User: The target is a Lactobacillus transposase, possibly just one domain: MKTALMQTYPKAHFQRCLVHVMRNICAKVRVEDREAIITSLSKFINSLNKQEGITVLHSFYSKWQKAYKHVIQNVKDLEADLLVFITIRNRSEV

The starting nanobody is: QVQLVETGGGLVQPGGSLRLSCTASGFTGPIRFMTWYRQAPGKQRELVAVIHVRENLTNYTDSVRGRFTISRDNTKNMVYLQMNSLKPEDTAVYYCNVDGDDSWGQGTQVTVSS

Where do they meet?

Model: On the target's helices. Binder F33, V50, H52 and L57 gather around target I54, binder T35 meets H58, and binder R32 and D102 form salt bridges with E79 and K66. Numbering is sequential along each chain, not an antibody scheme. All structures and binding changes here are computed, not measured.

User: Is a variant with R to L at position 32, T to S at 35 and L to Y at 57 predicted to bind more strongly?

Model: No, far more weakly, with no reliable pose. Leucine cannot keep binder R32's salt bridge to target E79, though any of the three substitutions could be responsible.

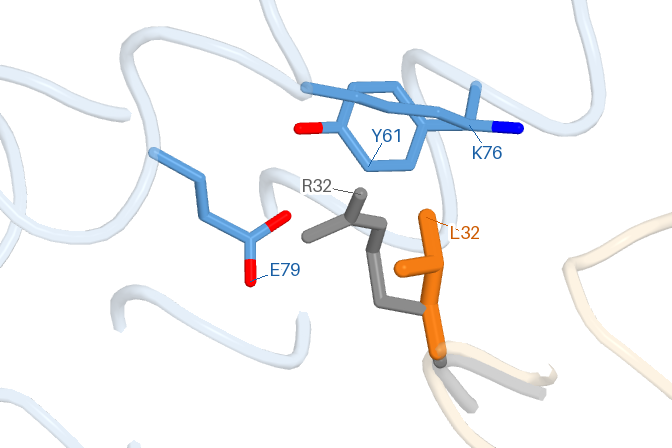
R to L at 32 near target Y61, K76 and E79, with old side chain gray, new orange and target blue. In every panel, a dashed line is a polar contact in that particular model; the description keeps to bonds found in a majority of the models.

User: Do V to F at position 50, L to G at 57 and D to E at 102 retain, exceed or fall short of the incumbent's binding?

Model: They fall far short in the prediction, and placement is uncertain. Binder V50 and L57 both rest on target I54, so enlarging one and stripping the other may spoil that fit.

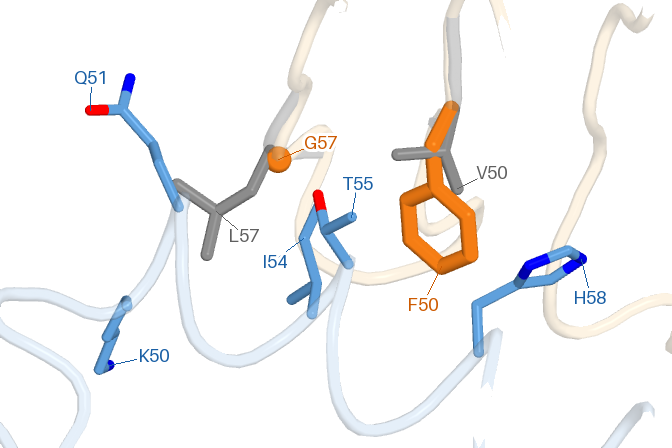
V to F at 50 and L to G at 57 near target K50, I54 and H58.

User: Would I regret ordering H to R at position 52?

Model: Probably; predicted binding gets much worse, with no dependable pose. Binder H52 touches target I54 and hydrogen-bonds to E79. Arginine complements that acid's charge, but may be too long or flexible here.

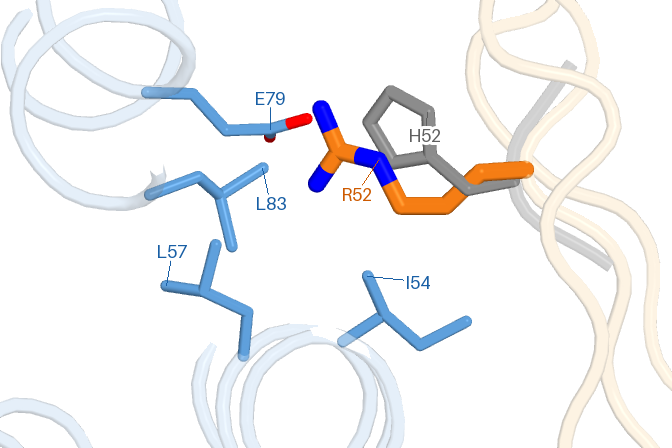
H to R at 52 near target I54 and E79.

User: What is the impact of T to S at position 35, L to V at 57 and G to L at 100?

Model: Strongly negative, most likely; the model finds no convincing complex. Binder G100 only grazes target H58 and S62, but leucine could crowd them, while the other substitutions trim packing side chains.

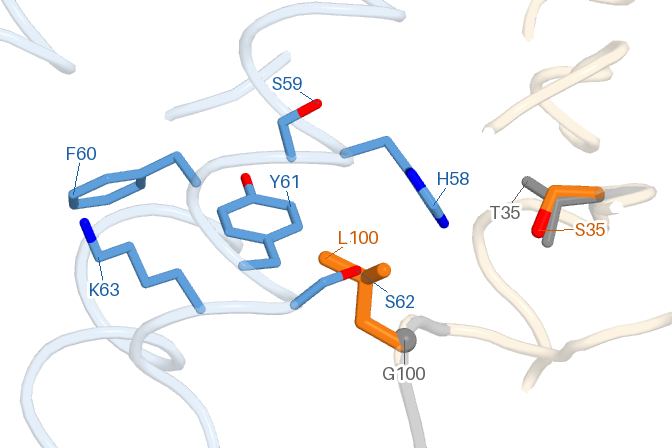
G to L at 100 and T to S at 35 near target H58 and S62.

User: Would F to W at position 33, L to R at 57 and G to L at 100 help or hurt?

Model: Hurt badly, by prediction, leaving the pose unresolved. Binder F33 nestles among target I54, L57, H58 and Y61, where tryptophan may not fit. The new arginine could also repel target K50.

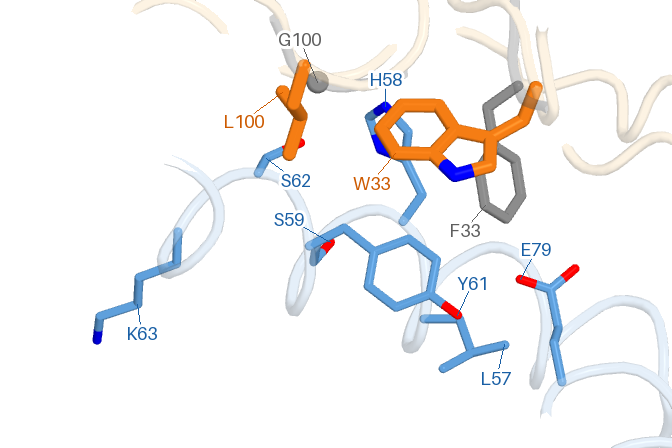
F to W at 33 and G to L at 100 near target H58 and Y61.

User: How do R to Y at position 32, F to L at 33 and G to R at 100 affect the favourability of binding?

Model: Computed favourability drops sharply, and no pose is trustworthy. The binder gives up both its salt bridge to target E79 and its ring against Y61; either might matter.

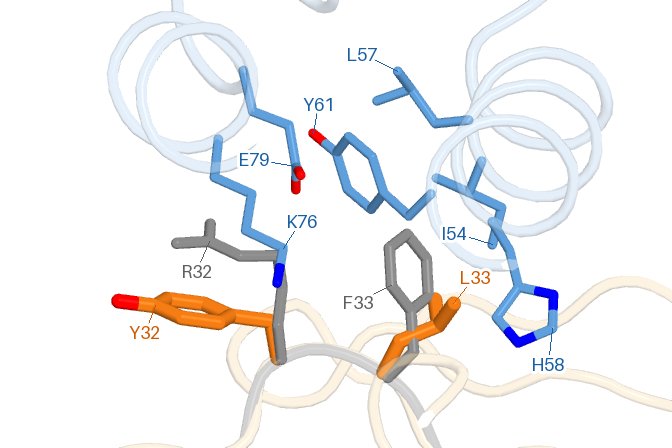
R to Y at 32 and F to L at 33 near target Y61 and E79.

User: Is binding predicted to strengthen with T to S at position 35, L to I at 57 and D to F at 101?

Model: Yes, and this becomes the incumbent. Binder I57 keeps target K50 and I54 and adds Q51. F101 lies against target Q65, where aspartate had no steady contact, while S35 only brushes H58. Added packing may explain the gain, but no substitution is isolated.

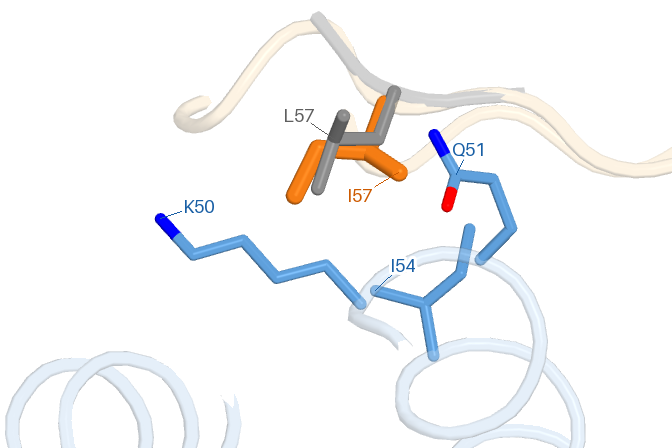
L to I at 57 beside target K50, Q51 and I54.

User: How do H to Y at position 52, N to V at 59 and G to T at 100 compare with that incumbent?

Model: They exceed its predicted binding and are carried forward. The pose shifts. Binder Y52 keeps the hydrogen bond to target E79 and trades I54 for A80 and L83. V59 exchanges hydrogen bonds with target Q51 and T55 for packing on K50 and I54, while T100 skims Q65 and K76. Binder R32 gains a salt bridge to D77, and F33 leaves I54 and reaches K76. The benefit may come from this whole rearrangement.

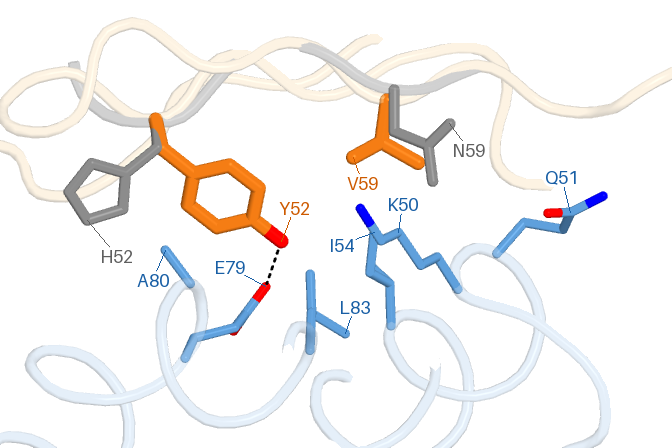
H to Y at 52 and N to V at 59 beside target K50, I54, E79 and L83.

User: Would I regret F to V at position 101?

Model: No, predicted binding improves, making this the incumbent. Both binder side chains merely graze target Q65, so their contacts don't explain it. Perhaps the smaller, branched residue suits the CDR3 loop's shape.

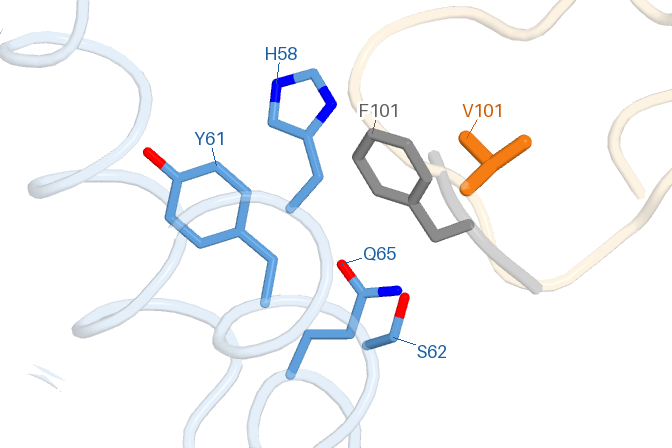
F to V at 101 near target Q65.

User: How would you describe Y to F at position 52, E to D at 55 and V to E at 101?

Model: Very negative, most likely, with no credible pose. Phenylalanine lacks the hydroxyl binder Y52 can offer target E79, and shortening binder E55 may loosen its contact with A80. The new charge at 101 is another suspect.

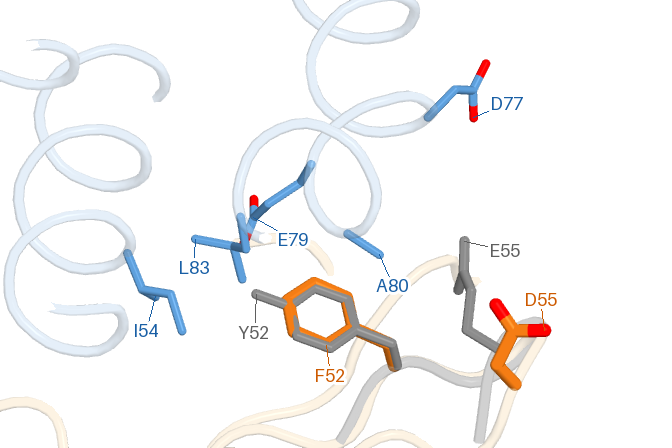
Y to F at 52 and E to D at 55 near target E79 and A80.

User: Would Y to L at position 52, V to N at 59 and T to S at 100 help or hurt?

Model: They are expected to hurt greatly, and placement is unclear. Leucine cannot hydrogen-bond to target E79, and asparagine is a polar partner for I54. Serine drops a methyl from binder T100, which in the incumbent leans on target H58 and Y61.

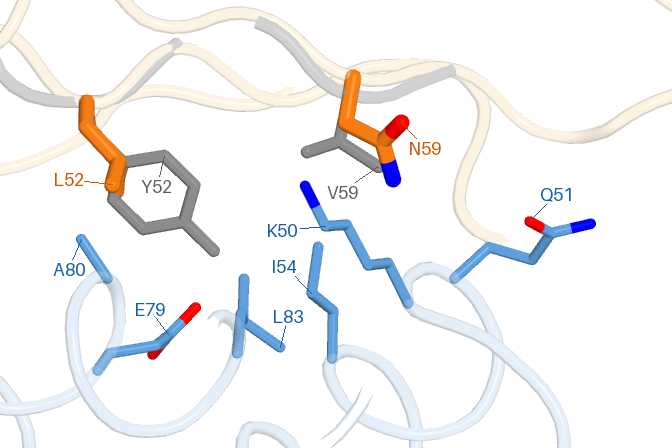
V to N at 59 and Y to L at 52 near target I54 and E79.

User: What does F to D at position 33 do to favourability?

Model: It falls steeply in the prediction. Binder F33 sits against target H58, Y61, K76 and E79; aspartate instead pairs with target R23 in a different pose. The original site seems to favor a broad nonpolar surface over a small acid beside E79.

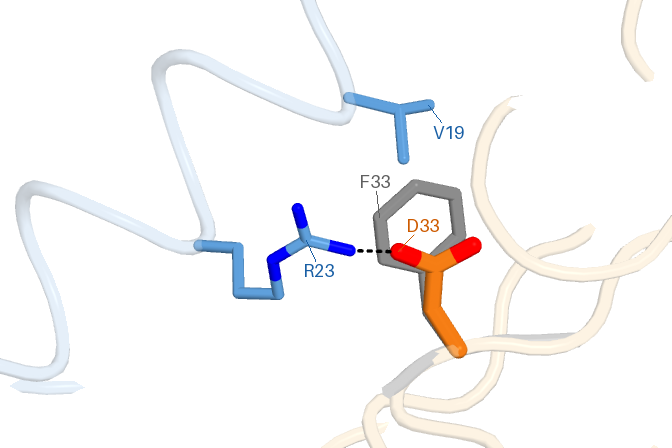
F to D at 33 with target V19 and R23.

User: Is binding predicted to be stronger with R to Y at position 32, V to W at 59 and D to E at 99?

Model: No, much weaker, without a settled pose. Binder R32's salt bridge to target D77 goes, and tryptophan may crowd K50 and I54. Binder D99 bonds to target K76 through backbone, so that substitution is harder to interpret.

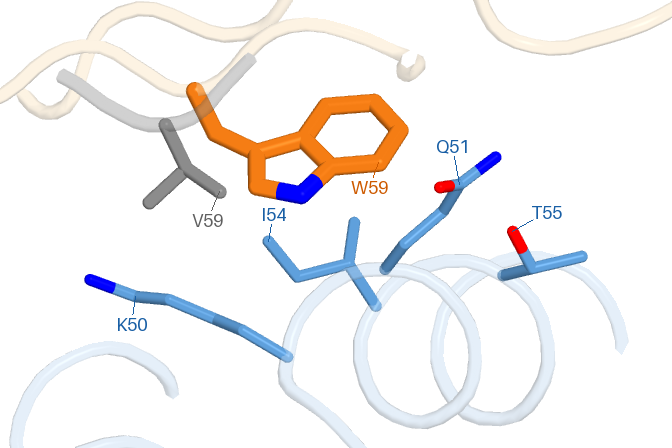
V to W at 59 near target K50 and I54.

User: Do F to L at position 33, E to S at 55 and T to S at 100 match the incumbent?

Model: They fall far short of its computed binding, with no reliable placement. All three shrink binder side chains, plausibly thinning the packing on target H58, Y61 and A80.

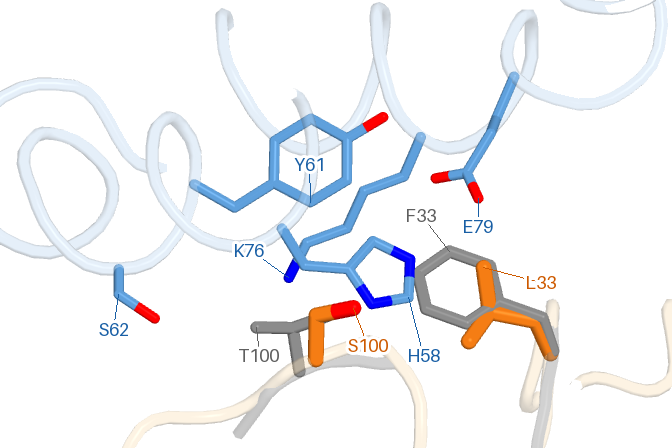
T to S at 100 and F to L at 33 near target H58 and Y61.

User: Would I regret ordering F to G at position 33, Y to F at 52 and D to S at 102?

Model: Probably; modelled binding is far worse. The binder relocates: G33 has no steady contact, F52 lands on target V19, M22 and R23, and S102 brushes R16. Losing the ring at 33 and hydrogen bonds to target E79 and Q65 may unseat it.

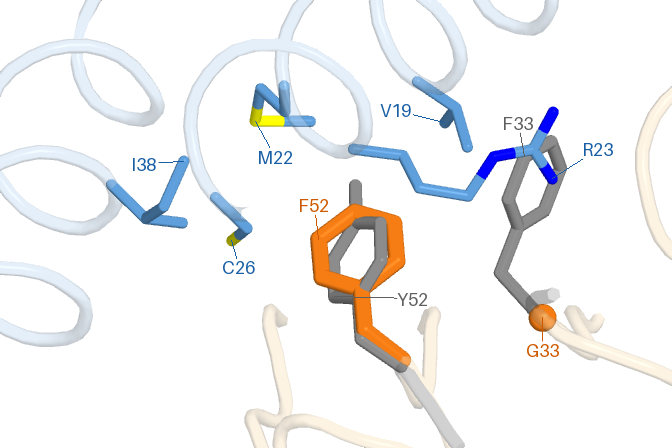
Y to F at 52 and F to G at 33 with target V19, M22 and R23.

User: What is the impact of R to W at position 32, V to W at 50 and D to Q at 102?

Model: Severely negative, most likely, and the pose is undetermined. The salt bridge to target D77 is lost, tryptophan may overfill binder V50's place against I54, and glutamine could disturb the hydrogen bond to Q65.

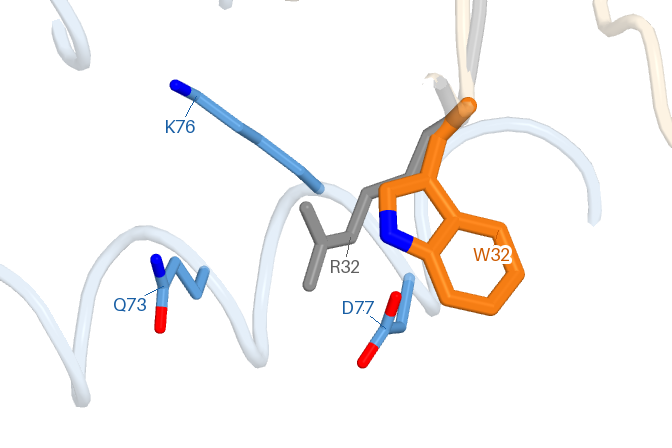
R to W at 32 near target K76 and D77.

User: Which design is best overall?

Model: The incumbent carrying S35, Y52, I57, V59, T100 and V101, with a confident interface and predicted binding far above the start: QVQLVETGGGLVQPGGSLRLSCTASGFTGPIRFMSWYRQAPGKQRELVAVIYVRENITVYTDSVRGRFTISRDNTKNMVYLQMNSLKPEDTAVYYCNVDTVDSWGQGTQVTVSS

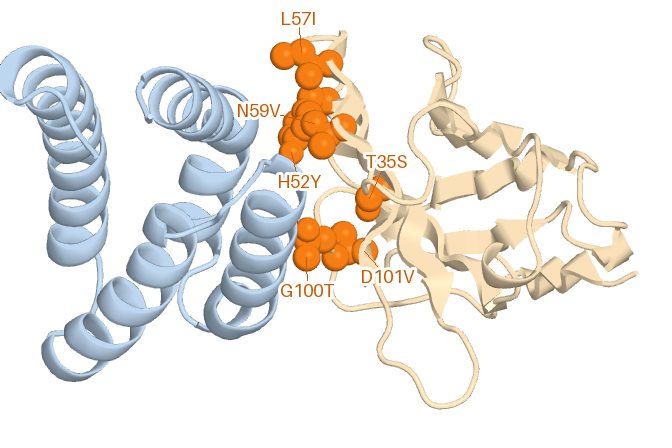
The final complex, target pale blue and binder pale orange, with changed side chains as orange spheres.

User: What does this target want from a binder?

Model: The predictions favor phenylalanine at binder position 33 against target H58 and Y61, tyrosine at 52 bonding to E79 and covering A80 and L83, and arginine at 32 pairing with D77. Compact valines at 50 and 59 suit target I54, threonine at 100 and aspartate at 102 engage Q65, and valine beats phenylalanine at 101. The binder's framework adds hydrogen bonds from Y37 to H58 and from D62 to Q51, plus packing from L47.

The clearest things to avoid are aspartate at 33 and arginine at 52, each tried alone. Bulky aromatics at 32, 50 or 59, and losing the hydrogen bond at 52, also look unfavorable, though only in combination with other substitutions.